A binder to the ribosomal silencing factor RsfS from Halobacteroidaceae faces a chemically mixed site. Aromatic and aliphatic groups, including target Trp80, Leu106 and Trp107, need shielding from water, while nearby threonines and charged residues need polar partners or solvent. All structures and binding effects described here are computational predictions, not laboratory measurements.

Target sequence: MELGDVETNKLAKKIASAAAKKAEDLLVLDMREITTLADYFIICSGSSTPHVRAILNAIGDDLEEEVRPVRKEGTDNNRWIVLDYADVIVHIFHQEEREHYNLEKLWGDAKEVSWQDL

Starting nanobody sequence: EVQLVESGGGLVQPGGSLRLSCAASGVTFSNYIMGWFRQAPGKGREFVATHIYLDGKDRTNYADSVKGRFTISRDNAGNSVYLQMNSLRAEDTAVYYCLFTQIDEERAIPKPPYWGQGTQVTVSS

Numbering runs sequentially along each chain rather than following an antibody scheme. Mutations are always in the binder, and each mutant is compared with the template, the best design so far.

## Mutant 1

Three CDR3 mutations come together: Glu106 to Met, Pro112 to Ile and Pro113 to Arg. The glutamate grazes target Leu37 and Arg71, while the prolines rest on target Trp80 and Tyr101, respectively. The mutant underperforms severely in silico. No reliable pose emerges, perhaps because losing both prolines loosens the loop.

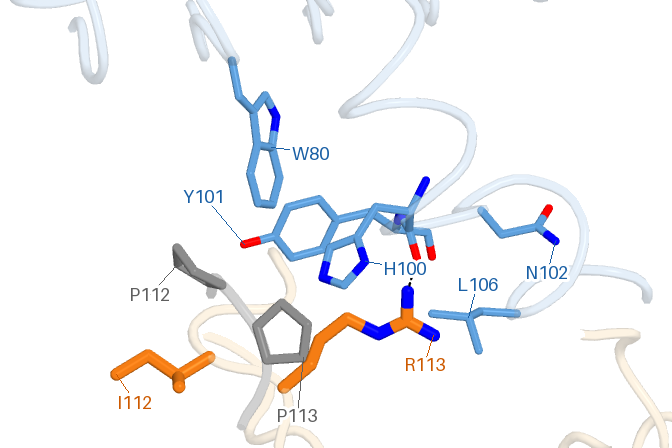
Pro112 to Ile and Pro113 to Arg near target Trp80 and Tyr101, with old side chains gray, new ones orange and target residues blue. Each close-up shows one of several predicted models, with close polar atoms joined by dashes; some don't hold up in repeat predictions, and the text doesn't count them.

## Mutant 2

Asp55 to Thr changes a CDR2 hydrogen-bond partner of target Thr35 and the Thr36 backbone, and Pro110 to Lys replaces a CDR3 contact with target Leu103 and Trp107. This pair underperforms by a wide margin. Its placement is uncertain, though putting a charge against hydrophobic residues is plausibly costly.

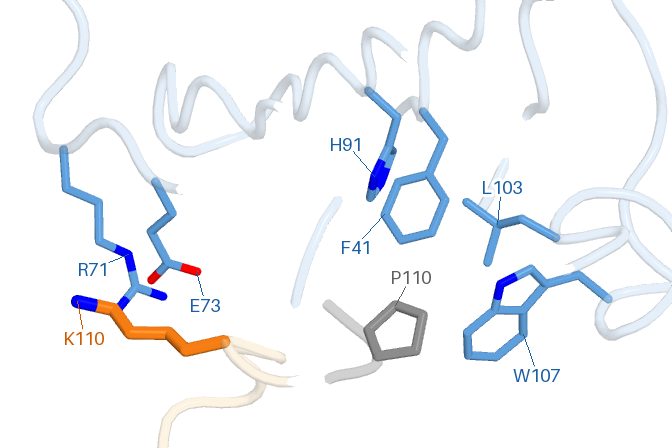
Pro110 to Lys, overlaid on the template's pose, near target Leu103 and Trp107.

## Mutant 3

Asp104 to Ser removes a CDR3 carboxylate that pairs with target Arg71 but lies near target Glu73. Performance is essentially unchanged, and the template stays. Serine only brushes target Leu37, so the lost attraction and the relieved repulsion may cancel.

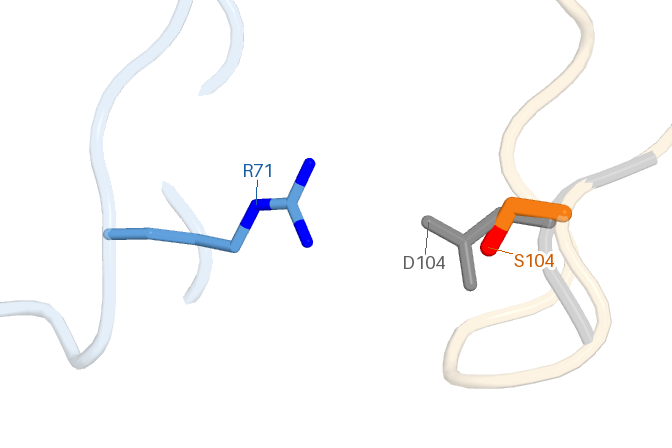
Asp104 to Ser beside target Arg71.

## Mutant 4

Leu54 to Ala shortens a CDR2 contact with target Thr35 and Trp107. Arg107 to Ser removes a CDR3 side chain that meets target Ala86 and Ile89 and forms a salt bridge with Asp84. Together they underperform heavily. No dependable complex is predicted, and either truncation could be responsible.

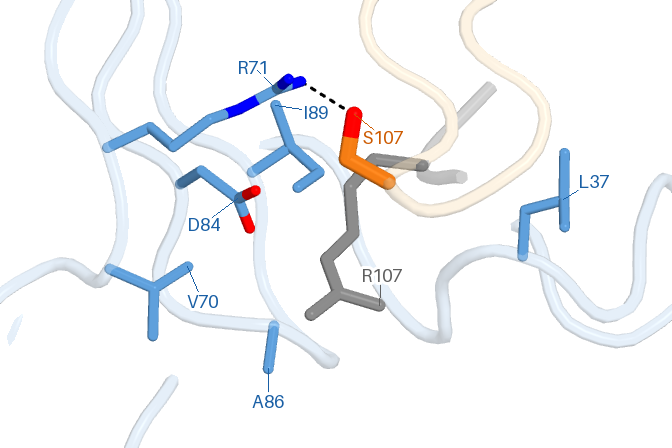
Arg107 to Ser near target Arg71, Asp84 and Ile89.

## Mutant 5

Asp55 to Glu lengthens the acid that bonds to target Thr35 and the Thr36 backbone. The mutant outperforms in silico and becomes the template. Glutamate keeps those bonds and adds hydrogen bonding and packing with Thr36, while binder Thr50 gains contact with target Leu106. The extra methylene probably lets the carboxylate reach both threonines.

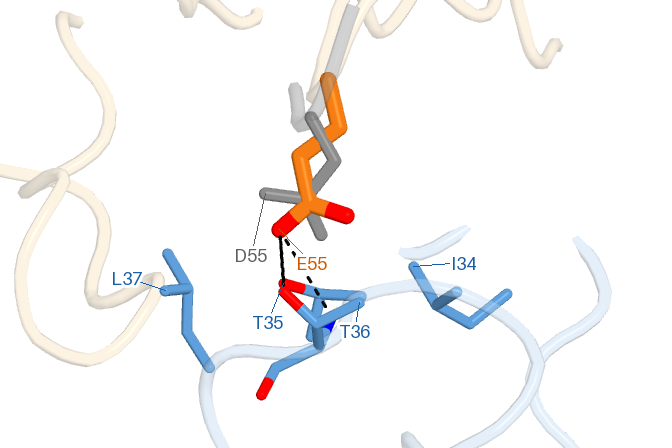
Asp55 to Glu beside target Thr35 and Thr36.

## Mutant 6

Asp104 to Tyr replaces the partner of target Arg71, and Pro110 to Val replaces the ring against target Leu103 and Trp107. The combination underperforms. Tyrosine makes only glancing contacts, and valine trades Leu103 for target Trp80. Since serine is tolerated at 104, the proline's loss is suspect, although tyrosine's bulk may also matter.

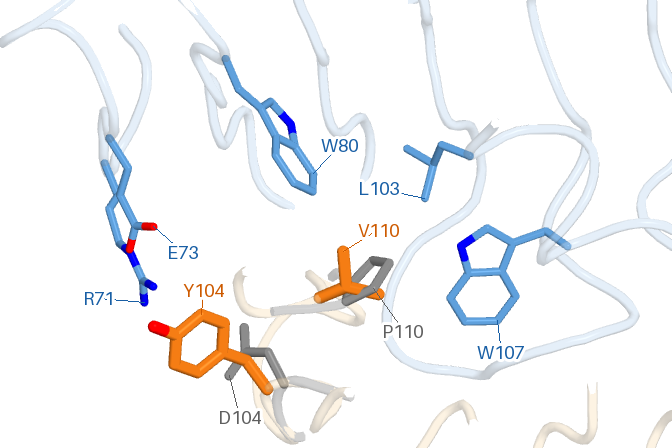
Asp104 to Tyr and Pro110 to Val among target Arg71, Trp80, Leu103 and Trp107.

## Mutant 7

Arg107 to Ser, now alone, removes the side chain meeting target Asp84, Ala86 and Ile89. The mutant matches the template and is not retained. Serine hydrogen-bonds to target Arg71, and binder Ile109 picks up contact with Asp84. This tolerance points toward Leu54 to Ala as the problem in mutant 4, although the templates differ.

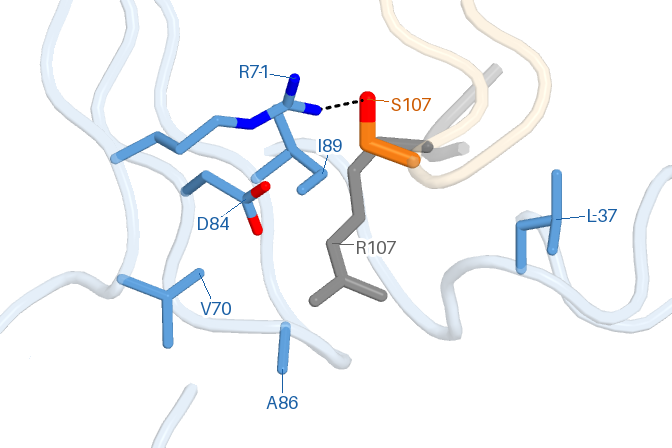
Arg107 to Ser with target Arg71, Asp84 and Ala86.

## Mutant 8

Ile52 to Arg alters a CDR2 contact with target Trp107, and Lys111 to Arg alters a CDR3 residue with no steady partner. This mutant outperforms the template and replaces it. Arg52 keeps the tryptophan contact and pairs with target Asp109, while Arg111 pairs with target Glu73. Either salt bridge could explain the gain.

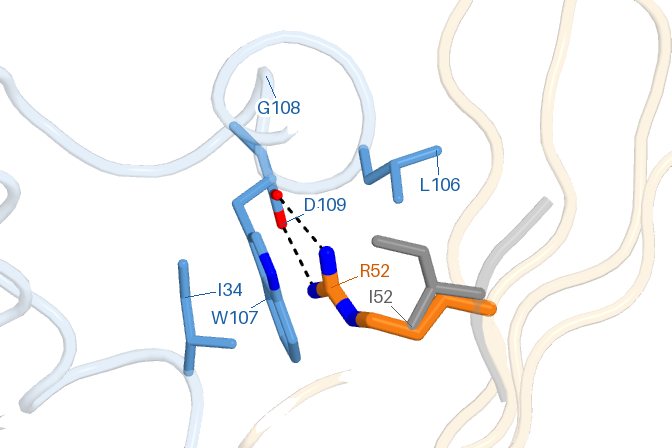
Ile52 to Arg near target Trp107 and Asp109.

## Mutant 9

Ile33 to Val trims a CDR1 contact with target Leu106 and Trp107, and Thr101 to Val changes a CDR3 residue that skims Leu106. The result is level with the template, which stays. Val33 recedes as Val101 settles against Leu106, possibly an even exchange.

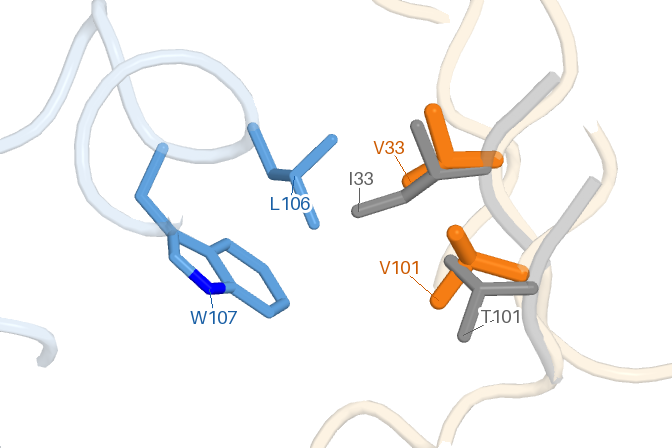
Ile33 to Val and Thr101 to Val beside target Leu106 and Trp107.

## Mutant 10

Arg52 to Ile and Glu55 to Asp restore starting residues at positions touching target Trp107 and Asp109, and target Thr35 and Thr36, respectively. The double reversion underperforms. Asp55 still bonds to both threonines but no longer packs against Thr36, and Ile52 cannot pair with Asp109. Both losses may contribute.

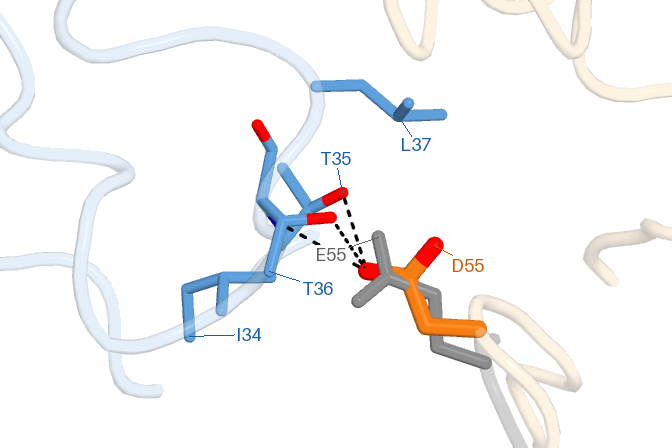
Glu55 to Asp next to target Thr35 and Thr36.

## Mutant 11

Arg52 to Gln changes the residue spanning target Trp107 and Asp109, and Ile109 to Asp changes a CDR3 contact with target Val82 and Ile89. In silico, the mutant underperforms drastically. Glutamine makes only faint contacts, while the new aspartate turns to target Arg71 and His91. Its salt bridge to the arginine apparently cannot repay the lost hydrophobic packing.

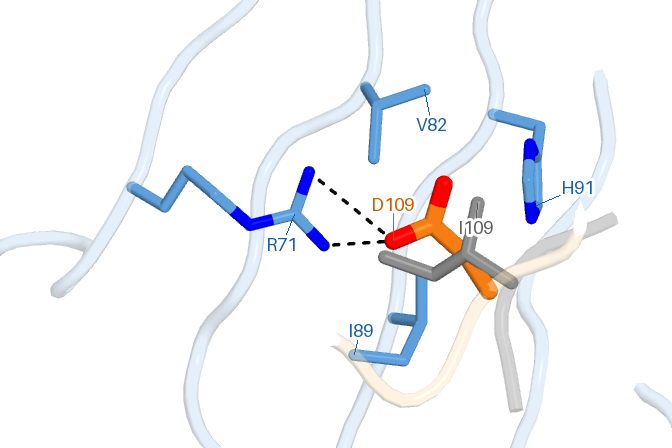
Ile109 to Asp among target Arg71, Val82, Ile89 and His91.

## Mutant 12

Ile33 to Val alone shortens the side chain touching target Leu106 and Trp107. It performs on a par with the template and is not kept. Valine holds only Leu106, suggesting that this position's tryptophan contact is dispensable.

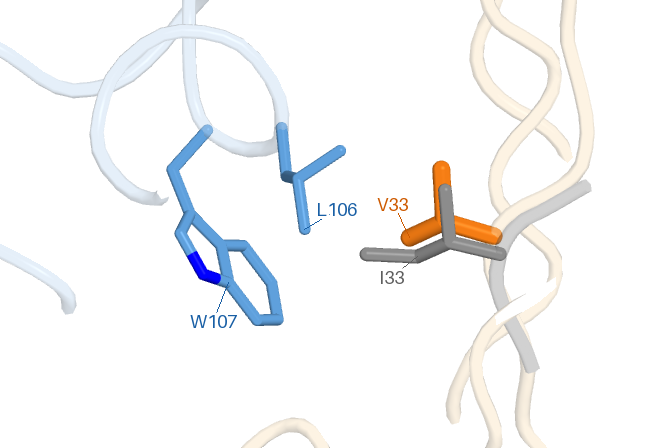
Ile33 to Val with target Leu106 and Trp107.

## Mutant 13

Thr50 to Val changes a CDR2 residue grazing target Leu106, Arg52 to Leu removes the partner of target Asp109, and Pro113 to Phe enlarges a contact with target Tyr101. The triple mutant outperforms and is the new template. Val50 rests on Leu106, Leu52 retains target Trp107, and Phe113 spans target Trp80, Tyr101 and Leu106. Binder framework residues Phe37 and Phe47 also gain contacts. Broader hydrophobic burial seems to outweigh several lost salt bridges, though no single mutation can be credited.

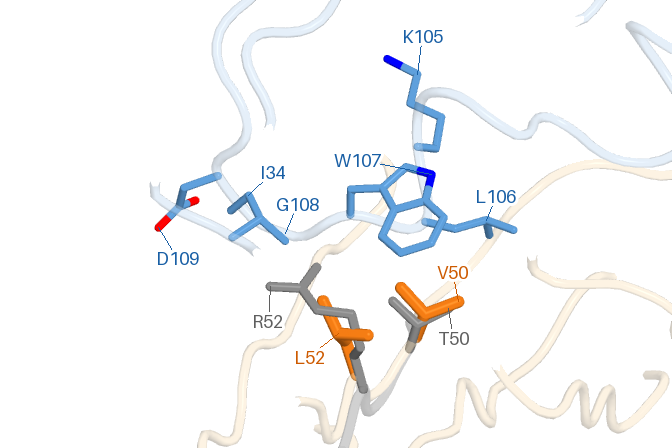
Thr50 to Val and Arg52 to Leu near target Leu106, Trp107 and Asp109.

## Mutant 14

Arg59 to Tyr replaces a CDR2 residue that contacts target Ile34 and bonds to the Glu33 backbone. Glu105 to Leu changes a marginal CDR3 contact with target Leu37. The pair underperforms. Tyrosine keeps both interactions and adds target Gly108, and leucine packs against Leu37. Apart from binder Arg107 slipping off target Asp84, the contacts offer little explanation.

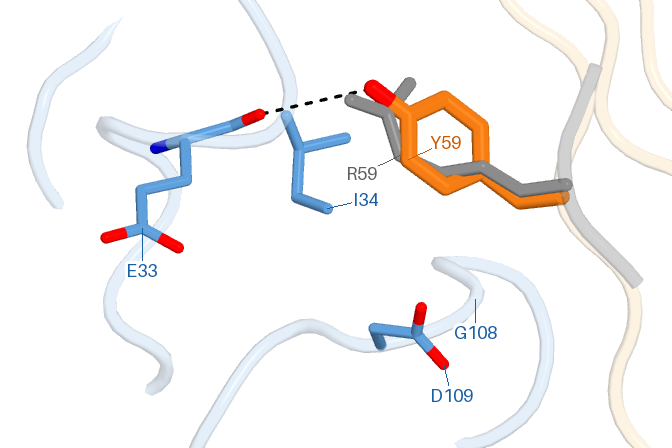
Arg59 to Tyr beside target Glu33, Ile34 and Gly108.

## Mutant 15

Leu52 to Phe enlarges the residue lying against target Trp107. The mutant underperforms in silico. The ring adds contact with target Ile34, and CDR3 salt bridges rearrange. The cause is unclear, but a rigid ring may fit less well than the more flexible isoleucine, arginine or leucine.

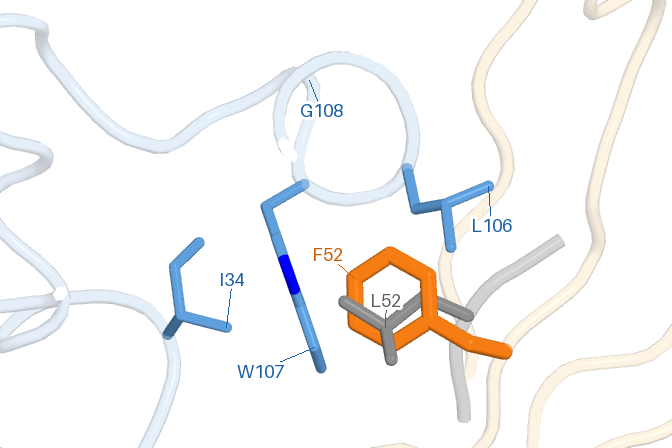
Leu52 to Phe between target Ile34 and Trp107.

## Mutant 16

Val50 to Tyr, Leu54 to Val and Ile109 to Val alter contacts with target Leu106, Ile34 and Thr35, and Val82 and Ile89, respectively. This mutant underperforms sharply. Tyr50 bonds to the target Tyr101 backbone, but binder Phe37 loses its contacts with target Tyr101, Asn102 and Leu106, suggesting that the bulky ring displaces it. The new valines also give up Ile34 and Ile89.

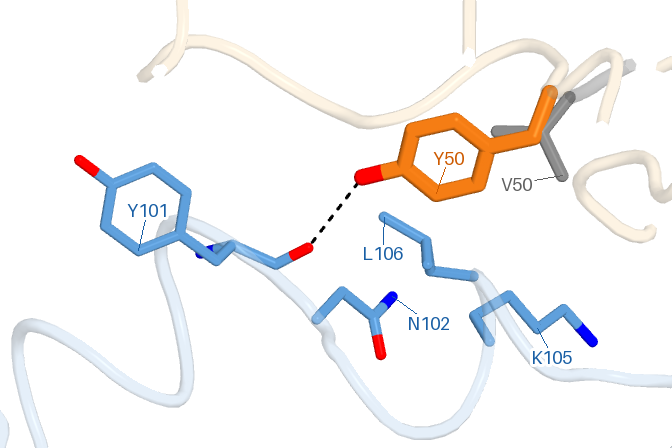
Val50 to Tyr near target Tyr101, Lys105 and Leu106.

## Mutant 17

Glu55 to Gly, Pro110 to Ile and Phe113 to Pro replace the partners of target Thr35 and Thr36, Leu103 and Trp107, and Trp80, Tyr101 and Leu106, respectively. The mutant greatly underperforms. No trustworthy pose results, presumably because several anchors change at once.

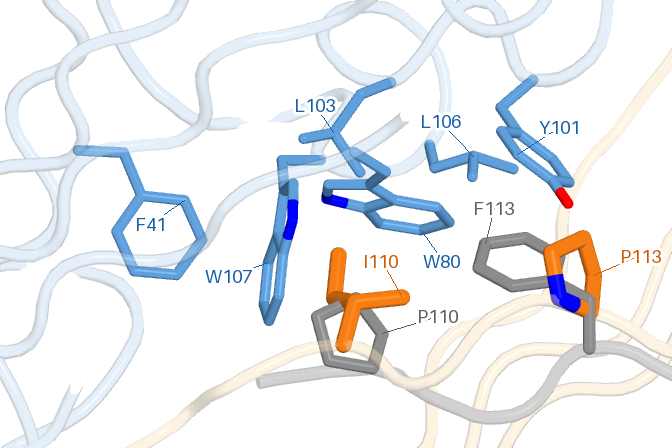
Pro110 to Ile and Phe113 to Pro near target Trp80, Tyr101, Leu103 and Trp107.

## Mutant 18

Arg59 to Val shortens the residue reaching target Glu33 and Ile34. Arg111 to Val removes a side chain that pairs with target Glu73, lies on Trp80 and bonds to its backbone. Together they underperform by a large margin. The valines touch only target Gly108 and Trp80, respectively, so lost polar anchoring is the likely cause.

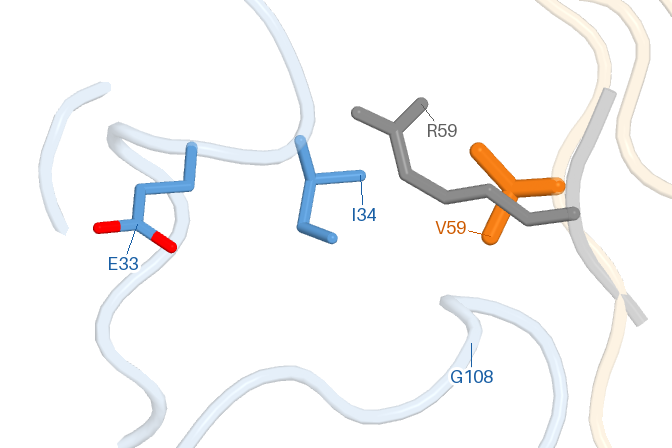
Arg59 to Val near target Glu33, Ile34 and Gly108.

## What the predictions favor

Mutant 13 is the best design overall and far outperforms the starting nanobody in silico, with a confidently predicted interface. It carries Val50, Leu52, Glu55, Arg111 and Phe113.

Final sequence: EVQLVESGGGLVQPGGSLRLSCAASGVTFSNYIMGWFRQAPGKGREFVAVHLYLEGKDRTNYADSVKGRFTISRDNAGNSVYLQMNSLRAEDTAVYYCLFTQIDEERAIPRPFYWGQGTQVTVSS

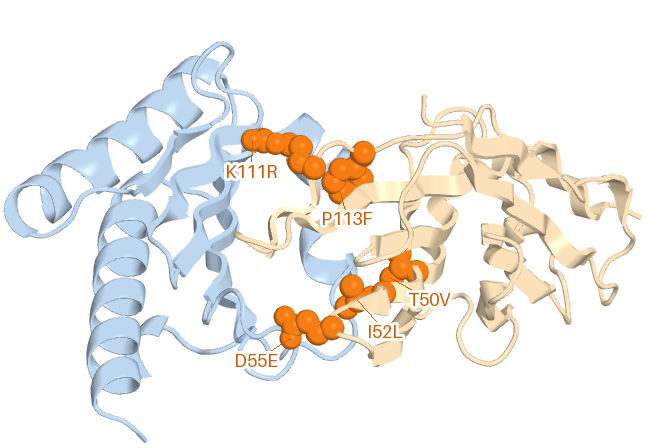
The final complex, with the target pale blue, the binder pale orange and side chains that differ from the start as orange spheres.

The predictions favor hydrophobic coverage of target Trp80, Tyr101, Leu103, Leu106 and Trp107. On the binder, this means a compact residue at 50, a flexible nonaromatic chain at 52, proline at 110 and phenylalanine at 113, supported by framework Phe37 and Phe47. Binder Leu54 covers target Ile34 and Thr35, and binder Ile109 covers target Val82 and Ile89.

Around this patch, long polar side chains are preferred: binder Glu55 for target Thr35 and Thr36, Arg59 for the target Glu33 backbone, and Arg111 for target Glu73 and Trp80. Binder positions 104 and 107 each tolerate serine, so their salt bridges appear optional.

The changes to avoid are aromatic rings at binder positions 50 and 52, a charge at 109, replacement of Pro110, and shortening of Leu54 or the arginines at 59 and 111. Of these warnings, only the one against phenylalanine at 52 rests on an isolated mutation.